Q: A tryptophan sits on a strand of the target, a DUF1573 domain-containing protein from Aureispira, and a nanobody is modelled against it. Here are the sequences, each numbered sequentially.

Target: MKLLFFLCVLSFSFSSAAQTIELAEMDINDAGYTLLDFGVIKAKKTTKRELILINTGDKDLIISSLEEGCHCTSIKIQKKVIKPNQRIKIVLKWRPINDSEFNSSVMIHSNASNYPQLWIQIEGNVEEG

Starting nanobody: QVQLQESGGGLVQAGGSLTLSCAVSGLNFIFYNMGWFRQAPGKEREFVAAIRAPDGITYYTDSVKGRFTISRDNAKNTVFLQMNSLKPEDTAVYYCAAGQNFRGDDYGLASRYQYWGQGTQVTVSS

The predicted pose of the binder on its target:
Amino acid sequence: MKLLFFLCVLSFSFSSAAQTIELAEMDINDAGYTLLDFGVIKAKKTTKRELILINTGDKDLIISSLEEGCHCTSIKIQKKVIKPNQRIKIVLKWRPINDSEFNSSVMIHSNASNYPQLWIQIEGNVEEG
Amino acid sequence: QVQLQESGGGLVQAGGSLTLSCAVSGLNFIFYNMGWFRQAPGKEREFVAAIRAPDGITYYTDSVKGRFTISRDNAKNTVFLQMNSLKPEDTAVYYCAAGQNFRGDDYGLASRYQYWGQGTQVTVSS
């Protein structure tokens, strides 16, 4: 049993000769979906959140495009070529018009082998401002 | 200009199968939840099935579970409804719909869908 535990730990080796994408402190499901809760926010006011994107692979991670599901959302990234183990900042801004716009989405397209289309769902409890 | 165009309807005998398609243009399809609704003569429009955008989770009204399958092809901007073991009570005009900003059980609520097709007739004869 102790040997199986060591084998599981040792299997963290760099088995992928590819580029992989992760978000620090966020869980991404098998479909490439994750949720970011903005909490209680005000309508007609821009709220900002920063995320850390990590190339966890051993080849360059190349972001090909960033998409927003509505005009109310913006996603910005510091650079589009991300070296192995490099961490970079993503800035998300969301300006819902009213309380019926309580979620939005952004998509990160890349050459990542694990999540070539990474979906970030944005939610909030939107109060009238 | 957003367009949702249903096709694949027709006349079929009970126990038969049909596949409905809905081609979507004028919106960024990958961000839209897609649904099928139906309306029989003299009845209210009712929810049939939905597939949510992020992860493809599906929802069905009880009367079609196990017989109907909703699916989507994001590369072709198309949503499908595979209808098997059809019954006369499935006779209706079937509408494709697209929407965003859903919570919980919203997938069955017609008011949450922002865009609608013109419908395709399905007639199931005994």

How firm is the evidence?

A: Every structure and effect on binding here is a computed estimate, plausible but unmeasured.

Q: The nanobody's Q100, in CDR3, only grazes target G69. Would swapping the starting design for the Q100R mutant improve our hit?

A: No, it is a predicted setback. The mutant has no reliable placement on the target, so contacts offer no explanation. The starting design remains the current lead.

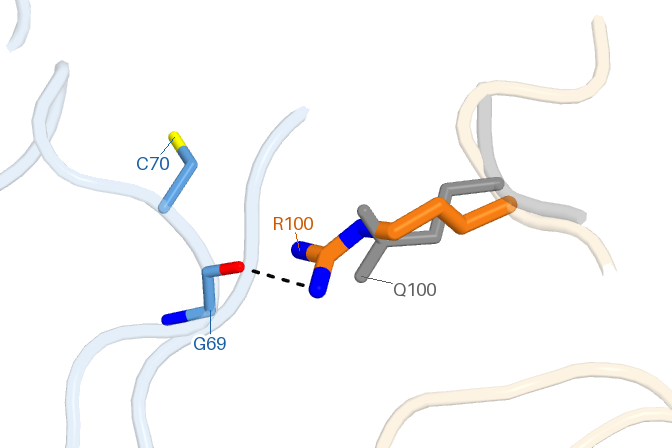
Q100R beside target G69 and C70, with the old side chain gray, the new one orange and target residues blue. In every panel, a dashed line is a polar contact in that particular model; some don't hold up in repeat predictions, and the text doesn't count them.

Q: R103, also in CDR3, rests against target F102 and hydrogen-bonds to the backbone of target G124. Is binding up, down or flat after R103T?

A: Down, by prediction, and the complex becomes uncertain. Threonine is probably too short to supply both contacts.

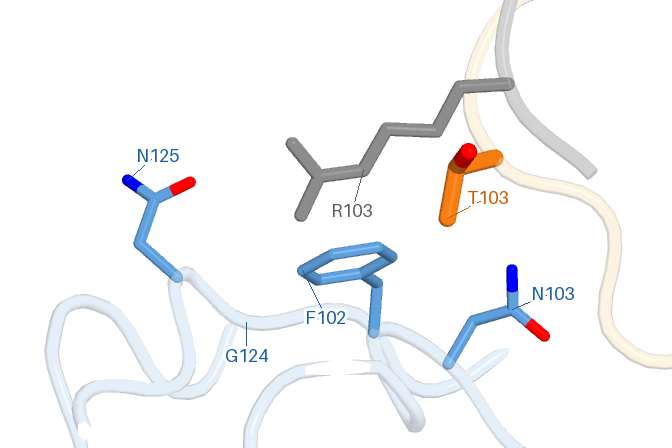
R103T near target F102, N103, G124 and N125.

Q: Does R103N, replacing that same arginine at target F102 and G124, reduce binding?

A: Yes, it reduces predicted binding, again without a dependable pose. Asparagine can donate hydrogen bonds, so polarity alone seems insufficient. Arginine's reach or charge may be what matters.

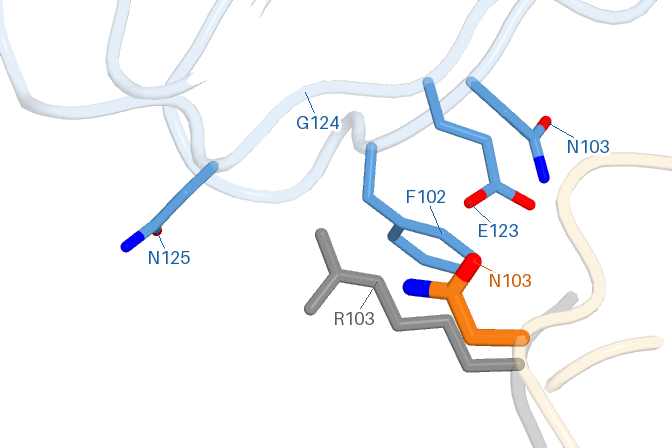
R103N near target F102, N103, E123, G124 and N125.

Q: In CDR2, P54 lies against target Y33 and W119. Does P54G do anything to binding?

A: Yes, it strengthens modelled binding, and this mutant becomes the current lead. Glycine only brushes those rings, but nanobody R52 and D55 now meet target Y33, and D55 hydrogen-bonds to target N29. Nanobody F31 loses touch with target V106. Removing the rigid proline probably lets the loop settle so that its neighbours engage.

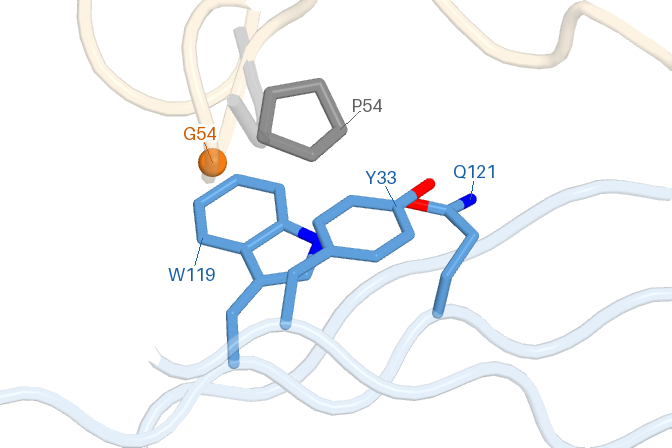
P54G beside target Y33, W119 and Q121.

Q: I30, in CDR1, leans on target M107. Give me a call on I30R: keep, cut or indifferent?

A: Indifferent; computed binding is flat and the current lead stays. Arginine still meets M107, perhaps using its hydrocarbon stem much as isoleucine uses its side chain.

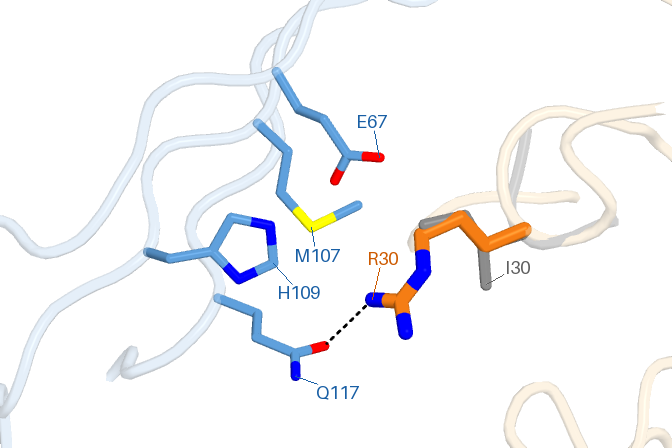
I30R among target E67, M107, H109 and Q117.

Q: In the current lead, Q100 hydrogen-bonds to the backbone of target G69. Does binding survive Q100R intact in this setting?

A: No, it is predicted to weaken. Arginine keeps that bond and also presses against G69, so the contacts don't explain the loss. Its length or charge may be unwelcome, which would fit both Q100R mutants.

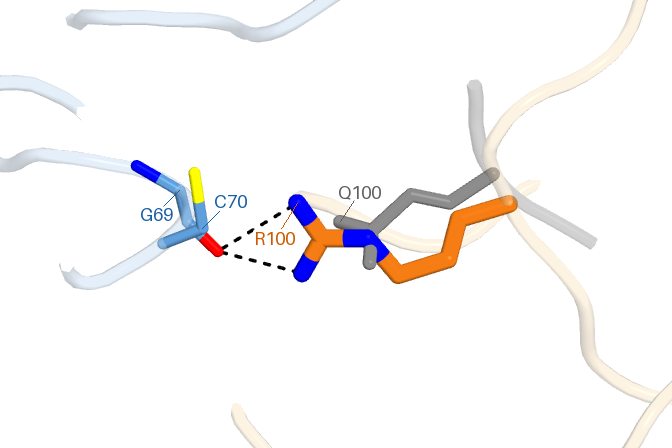
Q100R in the P54G background, beside target G69 and C70.

Q: Back to I30, against target M107. Would the I30V mutant be an improvement on the current lead?

A: Yes, a predicted improvement, so P54G/I30V is now the current lead. Valine keeps the M107 contact and adds none. The smaller hydrophobic group may fit more comfortably, but the contacts reveal no cause.

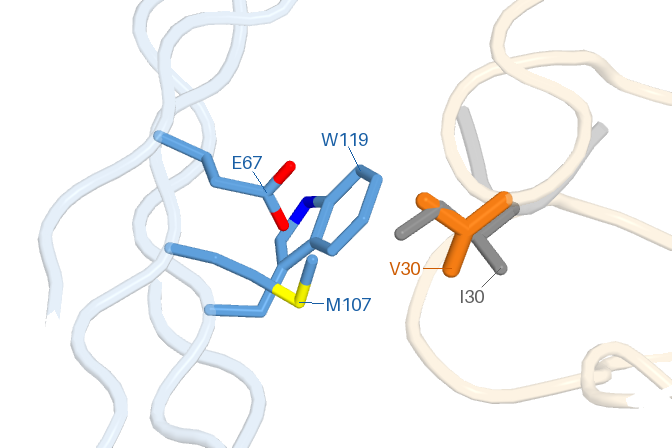
I30V near target E67, M107 and W119.

Q: A53, in CDR2, sits against target W119. Up, down or flat after A53K?

A: Down, in the model. Lysine still touches W119, while nanobody N101 loses a hydrogen bond to the backbone of target S100. A long, charged side chain may be awkward in the space alanine fills.

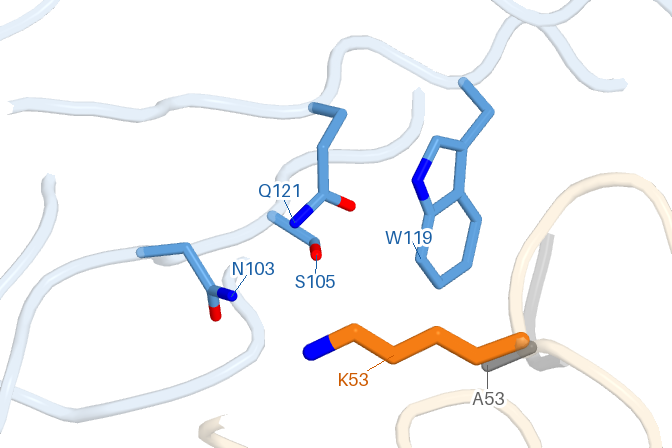
A53K among target N103, S105, W119 and Q121.

Q: R112, in CDR3, just skims target F102. Does R112Y reduce binding?

A: No, predicted binding holds, and the current lead is unchanged. Tyrosine finds no lasting partner on the target, suggesting that this position is peripheral.

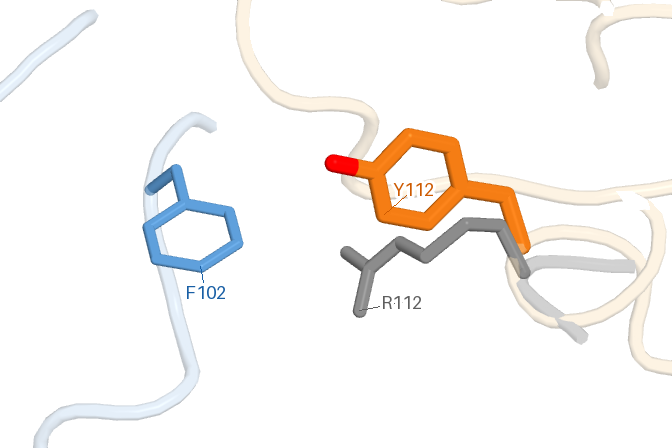
R112Y near target F102.

Q: G54 makes only glancing contact with target Y33 and W119. Does G54L have any effect?

A: Yes, it sharply weakens computed binding, and no convincing pose emerges. Leucine would ordinarily suit aromatic neighbours, but the loop may lack room for it or need glycine's backbone freedom.

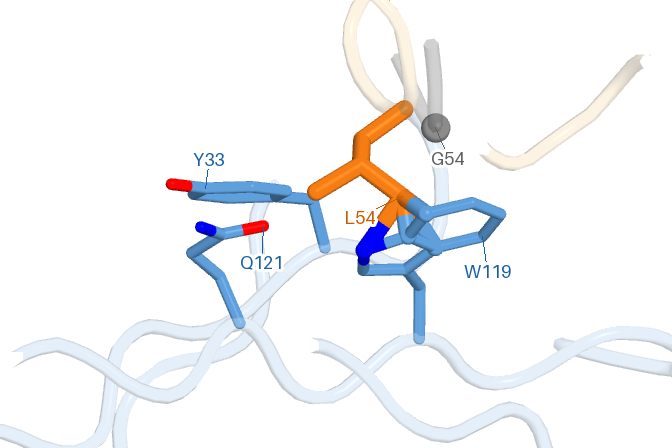
G54L beside target Y33, W119 and Q121.

Q: The nanobody's own F102, in CDR3, hydrogen-bonds through its backbone to target N103. Keep, cut or indifferent on F102L?

A: Indifferent; expected binding is level, so it is not carried forward. The backbone bond persists, which suggests the ring is dispensable. Nanobody N101 loses its bond to target S100 here too, so that loss alone is unlikely to explain A53K.

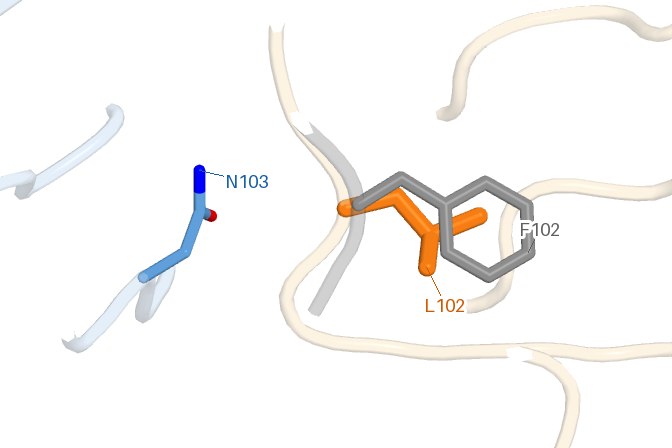
F102L beside target N103.

Q: D55, in CDR2, hydrogen-bonds to target N29 and lies against target Y33. Does binding come through D55K intact?

A: No, the prediction is far weaker, with no trustworthy arrangement of the complex. Aspartate can accept a hydrogen bond from asparagine's amide. Lysine is longer, oppositely charged and only a donor, so it probably cannot fill that role.

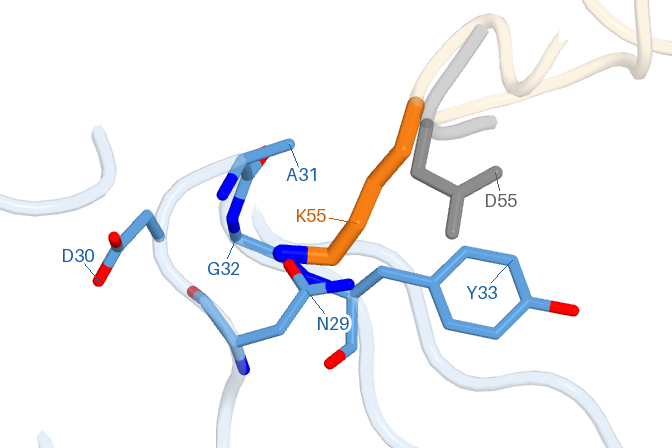
D55K laid onto the earlier design's pose, near target N29, D30, A31, G32 and Y33.

Q: F31, in CDR1, nestles among target E67, E68, G69, S105, M107 and W119. Would switching to the F31Y mutant improve our hit?

A: No, it is a modelled setback. Tyrosine gains a hydrogen bond to E67 and loses contact with E68, keeping the rest. Accommodating the hydroxyl may shift the ring or shed bound water at a cost the new bond doesn't repay.

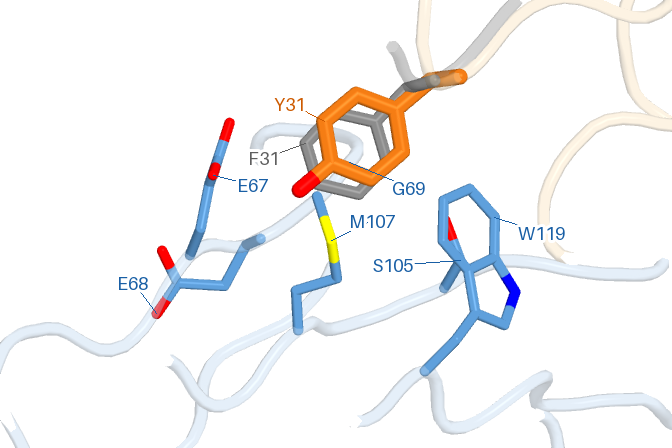
F31Y among target E67, E68, G69, S105, M107 and W119.

Q: Returning to A53, against target W119, which way does binding go after A53I?

A: Far down, by prediction, and the nanobody's position becomes doubtful. Isoleucine is uncharged yet fares worse than lysine, so bulk is the likely trouble, especially when it branches close to the backbone.

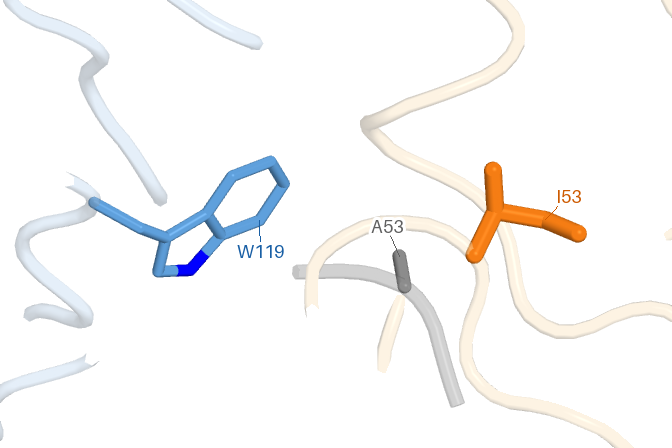
A53I laid onto the earlier design's pose, beside target W119.

Q: Does D55S, replacing the aspartate at target N29 and Y33, reduce binding?

A: Yes, it greatly reduces predicted binding and leaves the pose unresolved. Serine is small and neutral, so lysine's size and positive charge cannot be the whole story. Both results suggest a need for the carboxylate itself.

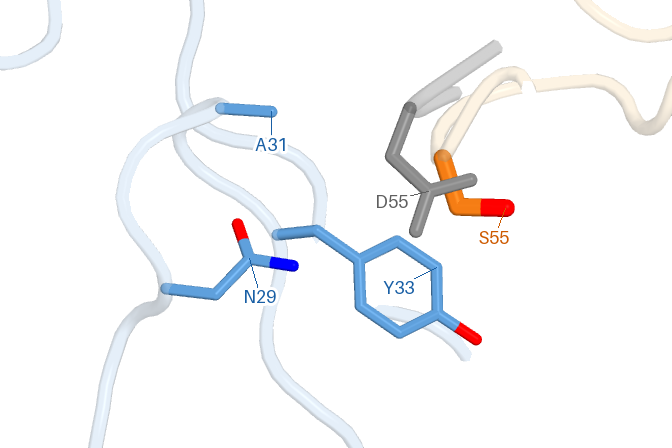
D55S near target N29, A31 and Y33.

Q: Does A53S, at the alanine touching target W119, change binding at all?

A: Not really; it is computed as neutral, and the current lead stays. Serine preserves the W119 contact. Set beside lysine and isoleucine, this suggests that small size matters more here than hydrophobicity.

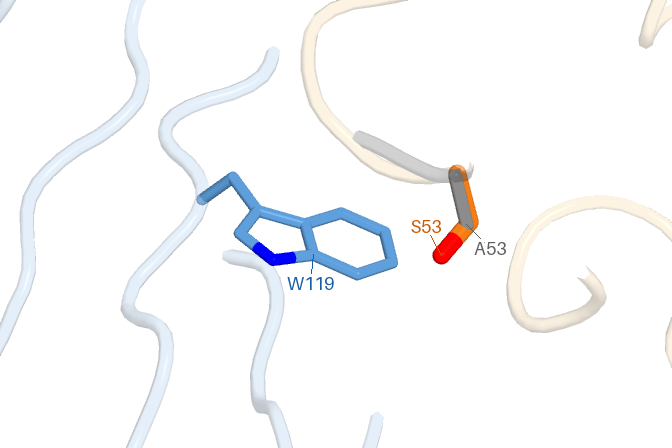
A53S beside target W119.

Q: What is the call on G54F, at the glycine that brushes target Y33 and W119?

A: Cut; modelled binding worsens greatly. Phenylalanine does contact target A31, Y33 and W119, and nanobody N101 gains contact with target F102. However, nanobody A53 leaves W119, D55 leaves Y33, and N101 loses its bond to target S100. The ring seems to displace its neighbours, consistent with glycine outdoing proline and leucine too.

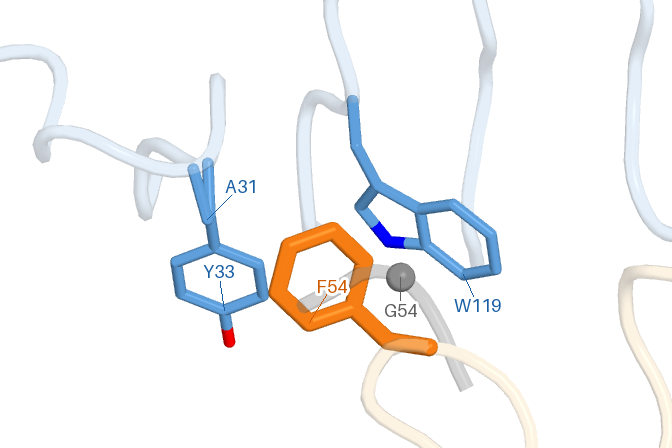
G54F beside target A31, Y33 and W119.

Q: R52, in CDR2, rests on target Y33. Does binding survive R52S intact?

A: No, it is expected to weaken. Serine makes no persistent contact with the target. Arginine's long side chain and flat, charged tip suit an aromatic ring, and serine probably falls short of it.

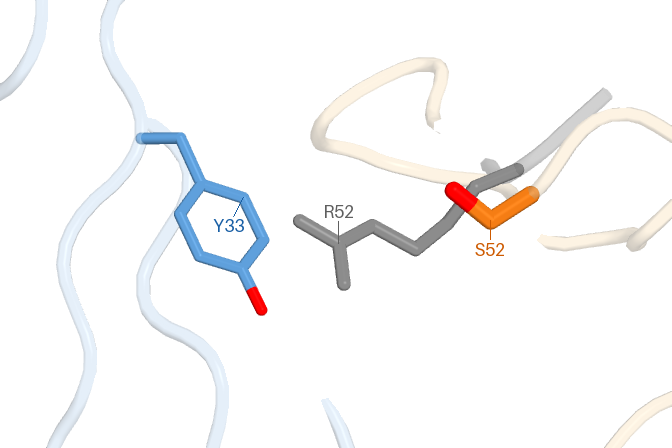
R52S near target Y33.

Q: Which design comes out best overall?

A: The P54G/I30V mutant. It is predicted to bind far better than the starting design, with moderate confidence in its interface.

Final nanobody: QVQLQESGGGLVQAGGSLTLSCAVSGLNFVFYNMGWFRQAPGKEREFVAAIRAGDGITYYTDSVKGRFTISRDNAKNTVFLQMNSLKPEDTAVYYCAAGQNFRGDDYGLASRYQYWGQGTQVTVSS

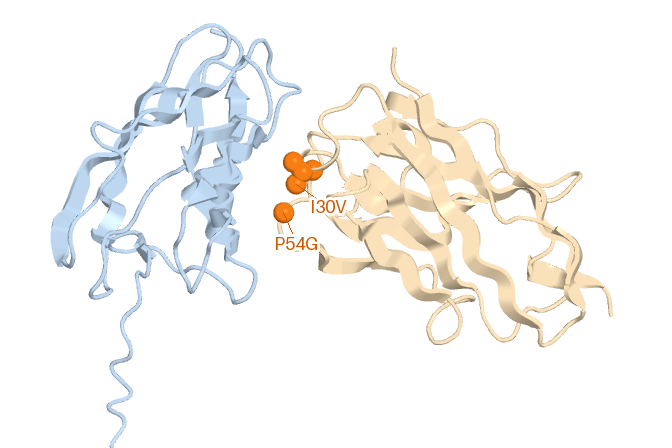
The whole final complex, with the target pale blue, the nanobody pale orange and the side chains that differ from the start as orange spheres.

Q: What does this target want from a binder?

A: Around target Y33 and W119, the predictions favor a compact CDR2: arginine at 52 against Y33, alanine or serine at 53 against W119, glycine at 54, and aspartate at 55 bonding to target N29. In CDR1, they favor valine at 30 beside target M107, and phenylalanine over tyrosine at 31, between target E67 and W119.

In CDR3, they favor the long R103, which lies on target F102 and bonds to target N125 and the G124 backbone. Nanobody N101 bonds to the backbone of target S100, F102 and N103, though no substitution tests it. Nanobody positions 102 and 112 tolerate the replacements tried.

The changes to avoid, by these predictions, are bulk at 53 or 54, loss of the carboxylate at 55, shortening of R52 or R103, and arginine at 100. An added contact is not enough if it unsettles the fit around it.